# Side-chain swaps in an antibody Fv against a CopG family transcriptional regulator

The target is a bacterial CopG family transcriptional regulator.

Target sequence: MPTITLTNDQVVELIRQLPPTQKHLVLLTLAEEAHTHHHENMVYAEQQLRMRAAERGVVWDELDDDAREAFVDDLIHEDR

Starting Fv, numbered sequentially along each chain: VH: QVQLVQSGAEVKKPGASVKVSCKAFGYTFTSFYIHWVRQAPGQGLEWVGWINPKSGDTNYAQKFQGRVTMTRDTSISTAYMELSRLRSDDTAVYYCARSYRPELSFLIWGQGTMVTVSS VL: DIQMTQSPSSVSASVGDRVTIACRASESIDNKLNWYQQRPGKAPQLLIYAASNLLSGVPSRFSGSGSGTDFTLTINSLQPEDFATYYCQQVYSSSSTFGGGTKLEIK

Here is the predicted structure of the unmutated complex.
């Protein structure tokens, strides 16, 4: 399947020429991609915290929100 | 590595006192509670109490009130348990264990200290 | 003080058996119950926290259930390394207590 390389200006101009309903679809698609990326970052961050806690003999999943905040603060201030 | 290392075995006579130490490695000592748990030979686990190394606050099991004192020295990351007026049924292995909060699990344990009380 | 009653005090079983250990609290402790395994001459090791949550690295043949006053540890398809003593622990009150233990012996 052949591909077409467009300049940034050409991409913007094609979007401007879309009917209003298709412009809304593009906006919704971009919002969904941003939301999905944020979710993936949150999953990754929690996995990192769980691993860091385990290294220190802490069970991350048993901590309530206050204890998690305290643990993150302790982690940030280690080696200071 | 996170670990708790306890002092060596003790042999005491009835009426004496014993002081067991628990030195913390690999973590910020004041961020975690230290519990003491004992186990007489062939018997179950018995919670003795906890100390908050940050504040020095303690909480002792009713059975040990008046005979146990828990202290710490934050400059050397060490917790202590002293048991006075020893009797033969105080013969046990004494463990220290760490929890992040008093109501949480004990994931890290010391190796245990045998205290033998005999005439 | 919250009393923790474990039963049975000992059980004799064979490799491959399913074993169930009970723990009863004298008052409701919600889900604030932990299970420990202790091998001879070793410190206890955490298996389960908050009644039913398996610690990472613990084999899936272990499971916990219950809330309130009645709790159960189940070991499916016993392995040779599972012959040990098991303790429940309440952490609901500021003064923790352990059950009396259940010694699991090879038949």
């Amino acid at each position: 399947m052949p591909t077409i390389t467009l300049t940034n200006d050409q991409v913007v101009e094609l979007i401007r020429q879309l009917p209003p309903t298709q412009k809304h679809l593009v906006l919704l698609t971009l919002a969904e991609e941003a939301h999905t990326h944020h979710h993936e970052n949150m999953v990754y961050a929690e996995q990192q915290l769980r691993m860091r806690a385990a290294e220190r003999g802490v069970v991350w999943d048993e901590l309530d929100d206050d204890a998690r905040e305290a643990f993150v603060d302790d982690l940030i201030h280690e080696d200071r | 590595q996170v670990q708790l290392v306890q002092s060596g075995a003790e042999v005491k006579k009835p009426g004496a006192s014993v002081k067991v130490s628990c030195k913390a490695f690999g973590y910020t000592f004041t961020s975690f509670y230290i519990h003491w748990v004992r186990q007489a030979p062939g018997q179950g686990l018995e919670w003795v109490g906890w100390i908050n190394p940050k504040s020095g606050d303690t909480n002792y099991a009713q059975k040990f009130q008046g005979r146990v004192t828990m202290t710490r020295d934050t400059s050397i990351s060490t917790a202590y348990m002293e048991l006075s007026r020893l009797r033969s049924d105080d013969t046990a292995v004494y463990y220290c264990a760490r929890s992040y909060r008093p109501e949480l699990s004990f994931l890290i344990w010391g190796q245990g200290t045998m205290v033998t009380v005999s005439s | 003080d919250i009393q923790m009653t474990q039963s049975p005090s000992s059980v004799s079983a064979s490799v491959g058996d399913r074993v169930t250990i009970a723990c009863r609290a004298s008052e409701s402790i919600d889900n604030k119950l932990n299970w420990y395994q202790q091998r001879p001459g070793k410190a206890p090791q955490l298996l389960i926290y908050a009644a039913s949550n398996l610690l990472s690295g613990v084999p899936s043949r272990f499971s916990g259930s219950g809330s309130g006053t009645d709790f159960t540890l189940t070991i499916n398809s016993l392995q040779p390394e599972d012959f040990a003593t098991y303790y429940c622990q309440q952490v609901y009150s500021s003064s923790s207590t352990f059950g009396g233990g259940t010694k699991l012996e090879i038949k």

All structures and binding outcomes here are computed predictions, not measurements.

## 1. VL Y49M and VL L55F

With VL Y49M and VL L55F, predicted binding is weaker than in the starting design, which remains the template, the best design so far. There, VL Tyr49 rests against target Val59, Asp61 and Glu62, and VL Leu55 also meets Val59. The mutant cannot be placed reliably, so the lost tyrosine ring is only a possible cause.

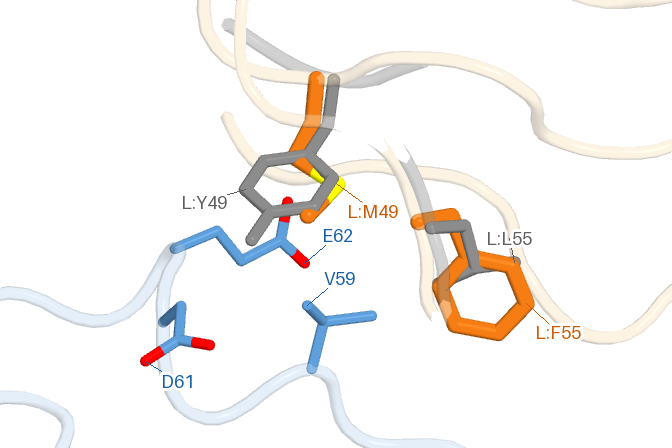
VL Y49M and VL L55F near target Val59, Asp61 and Glu62, with old side chains gray, new ones orange and target residues blue. Each close-up shows one of several predicted models, with close polar atoms joined by dashes; the text counts only contacts that most of the models share.

## 2. VH R98H and VH L107V

The CDR-H3 swaps VH R98H and VH L107V raise predicted affinity, and this mutant becomes the template. VH Arg98 hydrogen-bonds to the backbone of target Arg56 and Gly57; histidine keeps the Arg56 bond and lies against Gly57. At VH 107, valine retains the Gly57 contact but gives up target Val58, which VH Tyr100 now reaches. Glycine leaves its backbone exposed, so compact partners may fit more closely here, though neither swap can be credited alone.

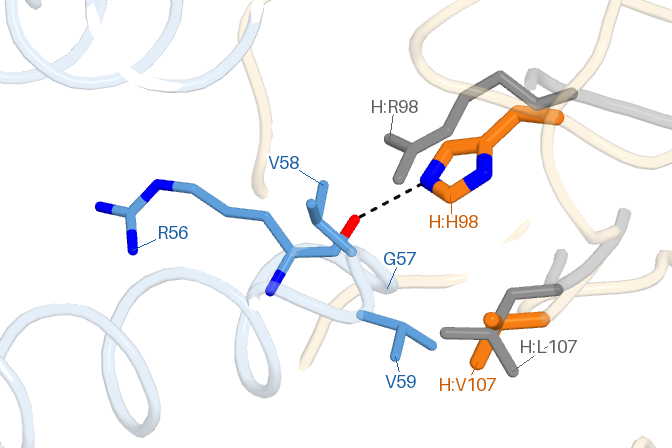
VH R98H and VH L107V beside target Arg56, Gly57, Val58 and Val59.

## 3. VH S31N and VH L104N

Predicted binding is stronger with VH S31N and VH L104N, and both swaps join the template. In CDR-H1, VH Ser31 only grazes target Asp74, whereas the longer asparagine settles against it. VH Asn104 contacts target Glu62 as leucine does, and a polar amide plausibly makes a better neighbor for a carboxylate. The gain comes even though VH Glu103 now sits near target Asp64, another negative charge.

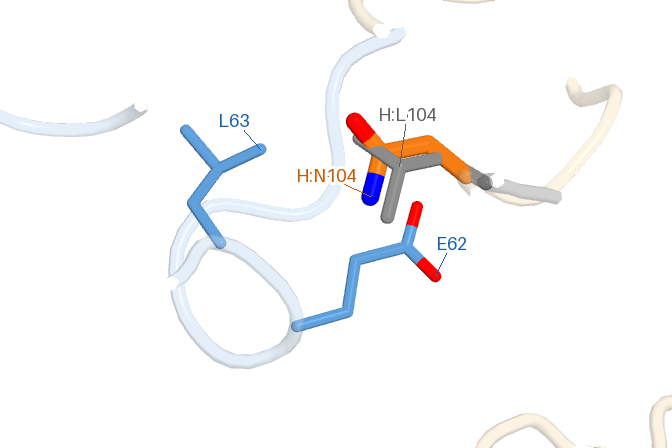
VH L104N beside target Glu62 and Leu63.

## 4. VH N31S and VH S105F

Combining VH N31S with VH S105F makes predicted affinity fall sharply. In the template, VH Asn31 meets target Asp74, and VH Ser105 hydrogen-bonds to target Glu62 through its backbone and hydroxyl. The mutant has no dependable modeled complex. Phenylalanine cannot supply the hydroxyl's bond and may crowd the site, while the shorter residue at VH 31 could add to the loss.

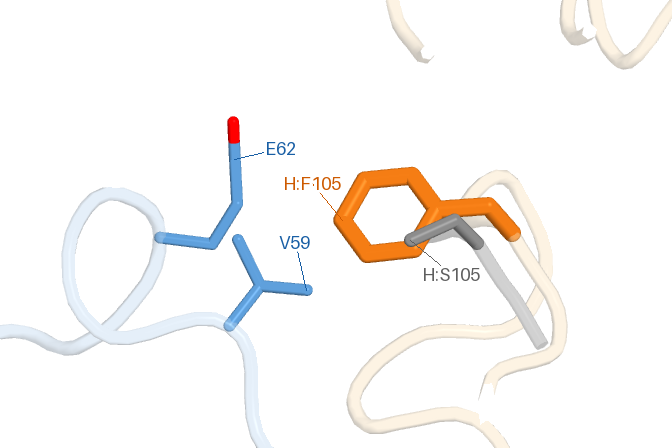
VH S105F near target Val59 and Glu62, with the template laid onto the mutant's pose.

## 5. VH N31H and VH Y100V

The mutant carrying VH N31H and VH Y100V has far weaker predicted binding. The template's VH Tyr100 lies against target Val58, Leu63, Ala67, Ala70 and Phe71, and hydrogen-bonds to Asp74 and the backbone of Ala70 and Phe71. Valine has neither that reach nor a hydroxyl, and histidine at VH 31 may also disturb the Asp74 contact. Both explanations are inferences, since the mutant's position is uncertain.

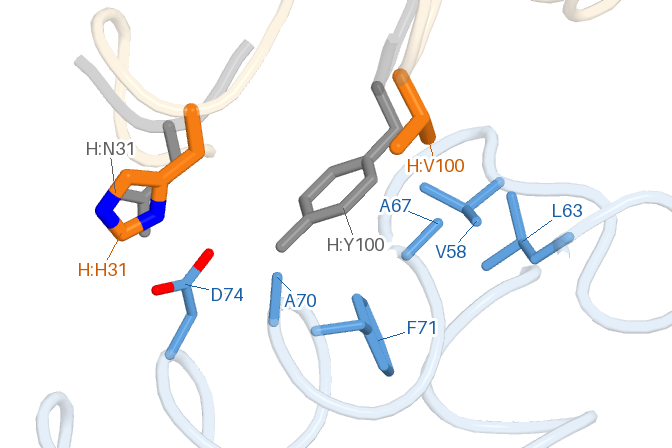
VH Y100V and VH N31H with target Val58, Leu63, Ala67, Ala70, Phe71 and Asp74.

## 6. VH F32Y and VH S105T

VH F32Y and VH S105T leave predicted affinity essentially unchanged, and neither is carried forward. Either aromatic ring at VH 32 rests on target Val58. VH Thr105 preserves serine's hydrogen bonds to target Glu62 and adds some packing against it. The pair is probably tolerated because the ring and the hydroxyl both survive.

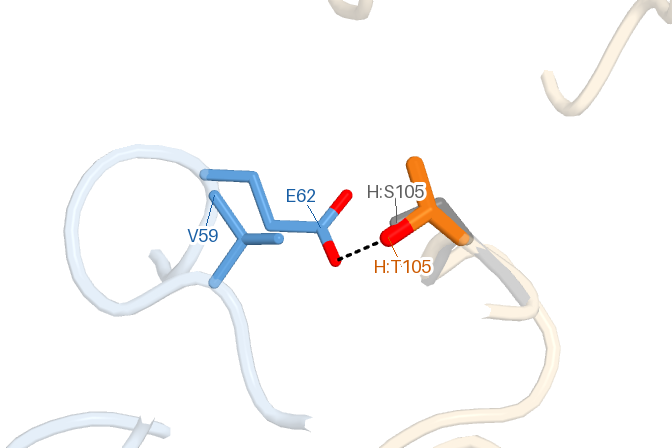
VH S105T beside target Val59 and Glu62.

## 7. VH Y100M and VH S105H

Predicted affinity falls steeply with VH Y100M and VH S105H. No trustworthy arrangement emerges, leaving only the template's contacts as a guide. Methionine is hydrophobic but cannot reproduce the hydroxyl bonds of VH Tyr100 to the target helix. Histidine can form hydrogen bonds, yet may be too bulky to take the place of VH Ser105 at target Glu62.

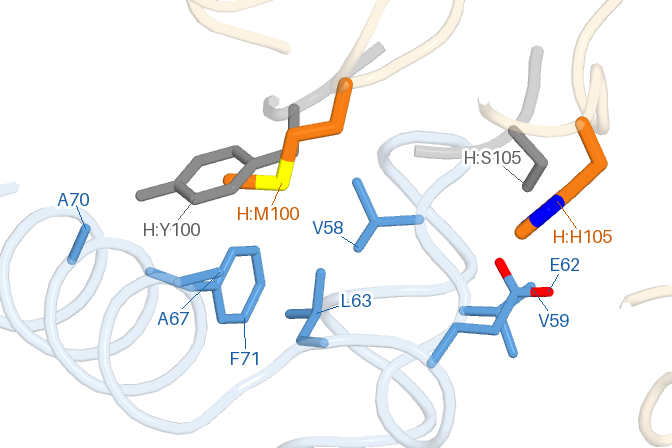
VH Y100M and VH S105H among target residues including Val58, Glu62, Leu63 and Phe71.

## 8. VH N104R and VL Y49R

Introducing VH N104R and VL Y49R makes predicted binding much weaker. In the template, VH Asn104 and VL Tyr49 both touch target Glu62, and the tyrosine also covers Val59 and Asp61. Arginine is complementary in charge to this acidic loop, but the mutant finds no convincing placement. Its long side chain may fit poorly at either site.

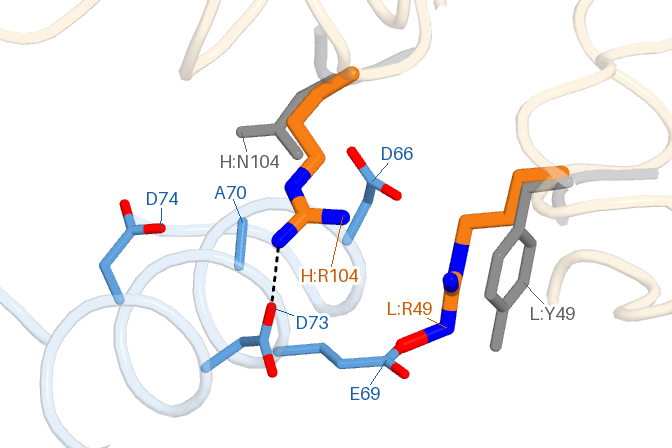
VL Y49R and VH N104R with target Asp66, Glu69, Ala70, Asp73 and Asp74, the template overlaid on the mutant's pose.

## 9. VH N31K and VH N104R

With VH N31K and VH N104R, predicted affinity drops far below the template's. The replaced asparagines contact target Asp74 and Glu62, respectively, so salt bridges are conceivable, but the modeled complex is too uncertain to support any. A nearby acid is apparently not enough to make a long, positive side chain useful.

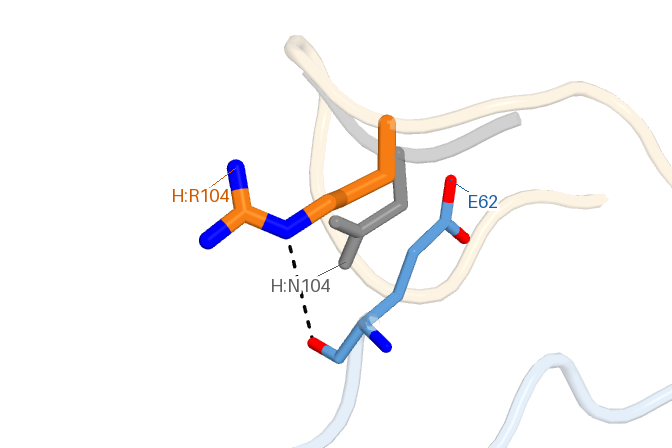
VH N104R and target Glu62, with the template superimposed on the mutant's pose.

## 10. VH R101V and VH V107T

A large fall in predicted affinity follows VH R101V and VH V107T. In the template, VH Arg101 leans on target Ala67 and VH Val107 on target Gly57; the mutant's contacts cannot be assigned with confidence. Valine may be too short to reach Ala67, while threonine keeps the shape of VH Val107 but trades a methyl for a hydroxyl that may lack a partner.

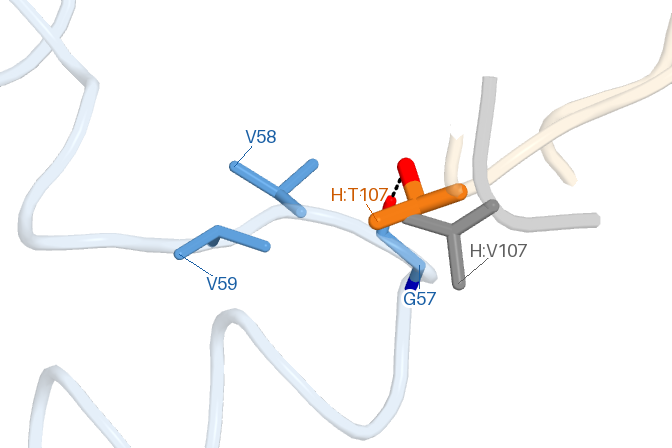
VH V107T beside target Gly57, Val58 and Val59.

## 11. VH N104R and VH S105R

The adjacent swaps VH N104R and VH S105R greatly weaken predicted binding. They replace compact residues that engage target Glu62, and no reliable binding geometry results. Every mutant containing VH Arg104 fares badly, which suggests a poor fit, although a second swap always accompanies it.

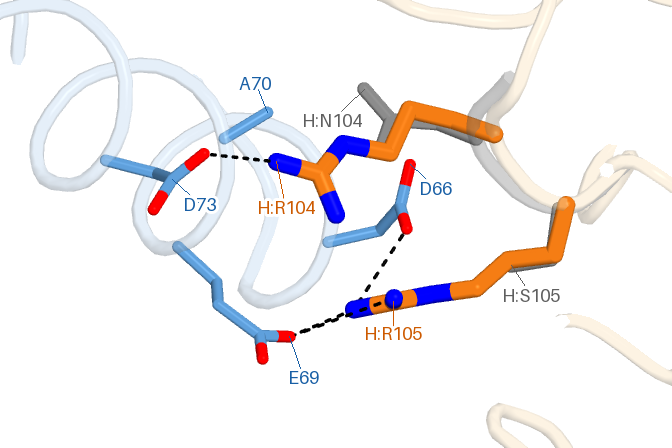
VH N104R and VH S105R with target Asp66, Glu69, Ala70 and Asp73, the template laid onto the mutant's pose.

## 12. VH T28V and VH Y100E

Predicted binding is far weaker after VH T28V and VH Y100E. VH Thr28 only brushes target Glu78, so the extensively engaged VH Tyr100 is the likelier source of the loss. In the template's geometry, glutamate would bring a negative charge into a hydrophobic patch next to target Asp74. The mutant's own orientation is too doubtful to confirm this.

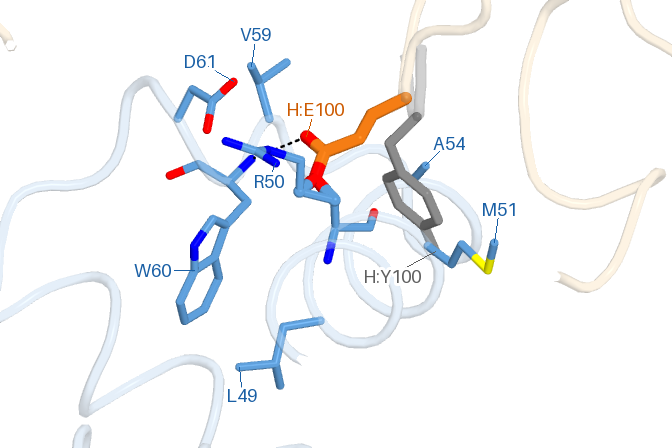
VH Y100E with target residues including Leu49, Arg50, Met51 and Trp60, the template overlaid on the mutant's pose.

## 13. VH Y100R and VL Y49P

Together, VH Y100R and VL Y49P cause predicted affinity to fall sharply. The swaps remove the rings that cover the target's Phe71 patch and its Val59 to Glu62 stretch, and the new contacts remain unresolved. Arginine would probably be costly to bury, while proline may distort the VL framework.

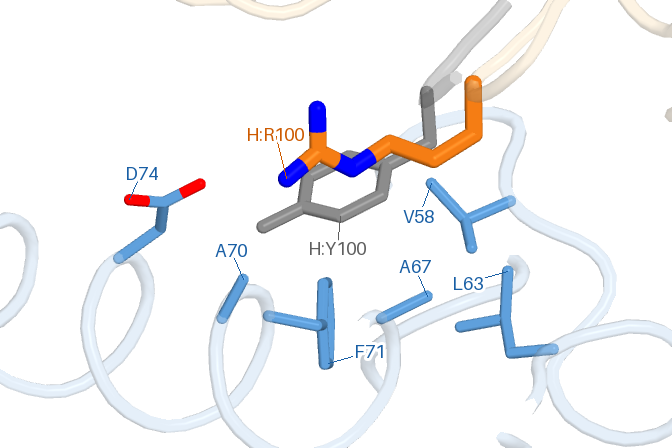
VH Y100R with target Val58, Leu63, Ala67, Ala70, Phe71 and Asp74.

## 14. VH H98R and VH R101S

Pairing the reversion VH H98R with VH R101S gives much weaker predicted binding. VH Arg98 regains its bond to the target Gly57 backbone in place of histidine's packing, and VH Ser101 loses arginine's hold on target Ala67. VH Tyr100 also parts from target Val58.

Elsewhere, VH Asn104 gains a bond to the target Glu62 backbone, and VH Glu103 is no longer close to target Asp64. These seemingly favorable changes do not compensate, which suggests that the lost packing matters more.

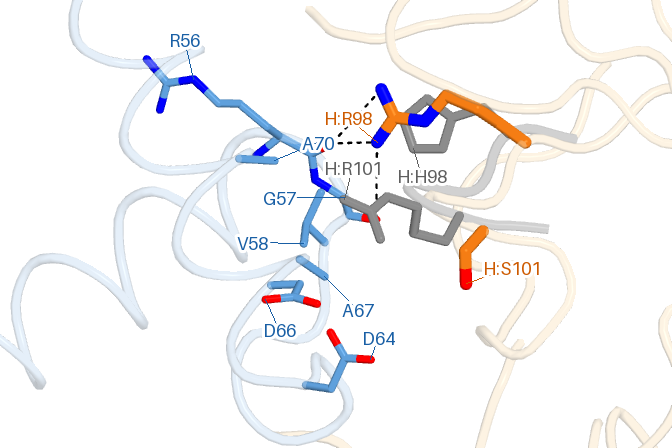
VH H98R and VH R101S with target residues including Arg56, Gly57, Val58, Asp64 and Ala67.

## 15. VH Y100L and VL Y49M

Predicted affinity falls a long way with VH Y100L and VL Y49M. VH Leu100 still touches target Val58, Leu63 and Phe71, but loses Ala67, Ala70 and all of tyrosine's hydrogen bonds. VL Met49 keeps target Val59 while releasing Asp61 and Glu62. Hydrophobic contact alone thus seems an inadequate substitute for this pair of tyrosines.

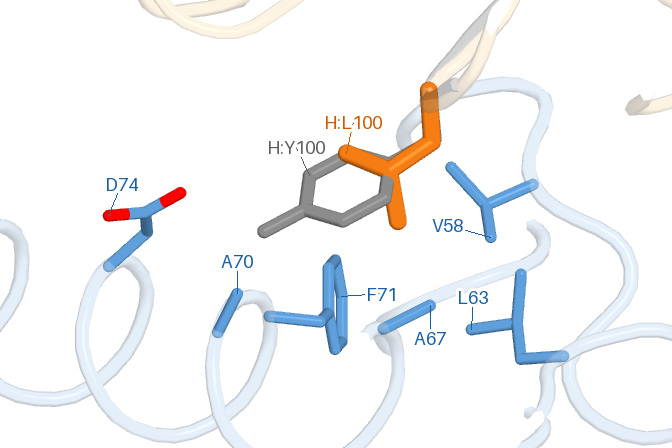
VH Y100L with target Val58, Leu63, Ala67, Ala70, Phe71 and Asp74.

## 16. VH I108L and VL L55F

The mutant with VH I108L and VL L55F is predicted to bind far more weakly. VL Phe55 packs against target Val59, which the template's leucine only skims. However, VH Leu108 loses isoleucine's contact with target Gly57, and VH Val2 separates from target Arg56. Side-chain branching at VH 108 may matter, or the larger VL ring may shift the target.

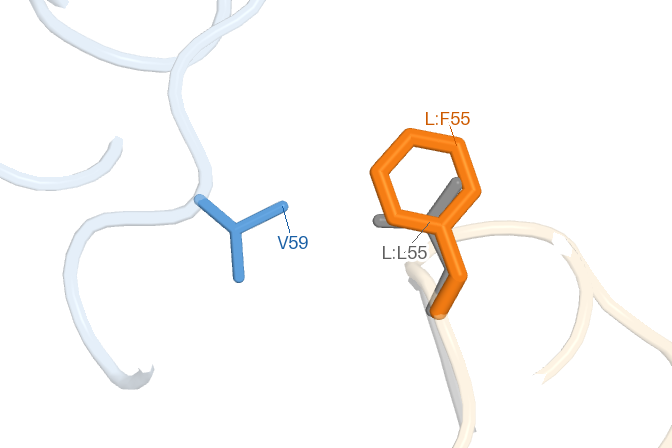
VL L55F beside target Val59.

## 17. VH N31S and VH V107L

The reversions VH N31S and VH V107L lower predicted affinity. VH Ser31 makes only glancing contact with target Asp74, where asparagine packs against it. VH Leu107 keeps target Gly57 and adds Val59, so touching more residues is no guarantee of improvement. The result supports VH Asn31 and VH Val107 as a pair without separating their contributions.

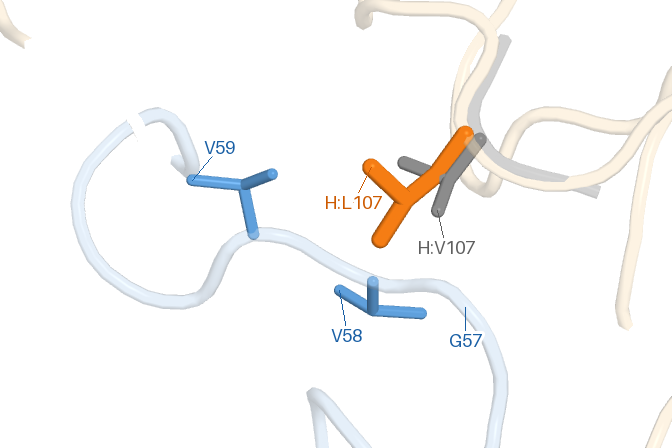
VH V107L beside target Gly57, Val58 and Val59.

## What the target asks of a binder

The best design is mutant 3, carrying VH S31N, R98H, L104N and L107V with VL unchanged. Its predicted binding is much stronger than the starting design's, and its modeled interface is moderately confident.

Final Fv: VH: QVQLVQSGAEVKKPGASVKVSCKAFGYTFTNFYIHWVRQAPGQGLEWVGWINPKSGDTNYAQKFQGRVTMTRDTSISTAYMELSRLRSDDTAVYYCAHSYRPENSFVIWGQGTMVTVSS VL: DIQMTQSPSSVSASVGDRVTIACRASESIDNKLNWYQQRPGKAPQLLIYAASNLLSGVPSRFSGSGSGTDFTLTINSLQPEDFATYYCQQVYSSSSTFGGGTKLEIK

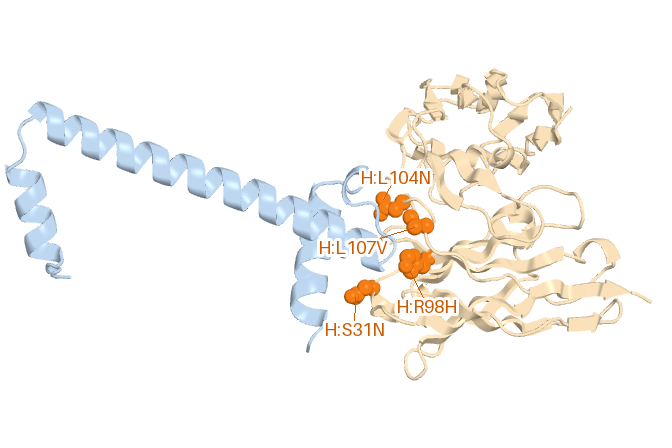
The whole final complex, with the target pale blue, the binder pale orange and side chains that differ from the start as orange spheres.

The predictions favor an interface carried mainly by CDR-H3. Tyrosine at VH 100 offers a ring to the target's hydrophobic patch around Val58, Leu63 and Phe71, along with hydrogen bonds to Asp74 and the helix backbone. Beside it, VH Arg101 reaches target Ala67. Along target Arg56 to Val58, close fit appears to matter: histidine at VH 98, valine at VH 107 and isoleucine at VH 108, supported by VH Val2 and an aromatic ring at VH 32.

At target Glu62 and Asp74, the predictions favor neutral polar partners: asparagine at VH 31 and VH 104, a small hydroxyl-bearing residue at VH 105, and tyrosine at VL 49.

They disfavor designs that replace VH Tyr100 or VL Tyr49, put a bulky residue at VH 105, shorten VH Arg101, or add arginine or lysine simply because an acid lies nearby. Since every mutant changes two residues, these preferences for individual positions remain inferences.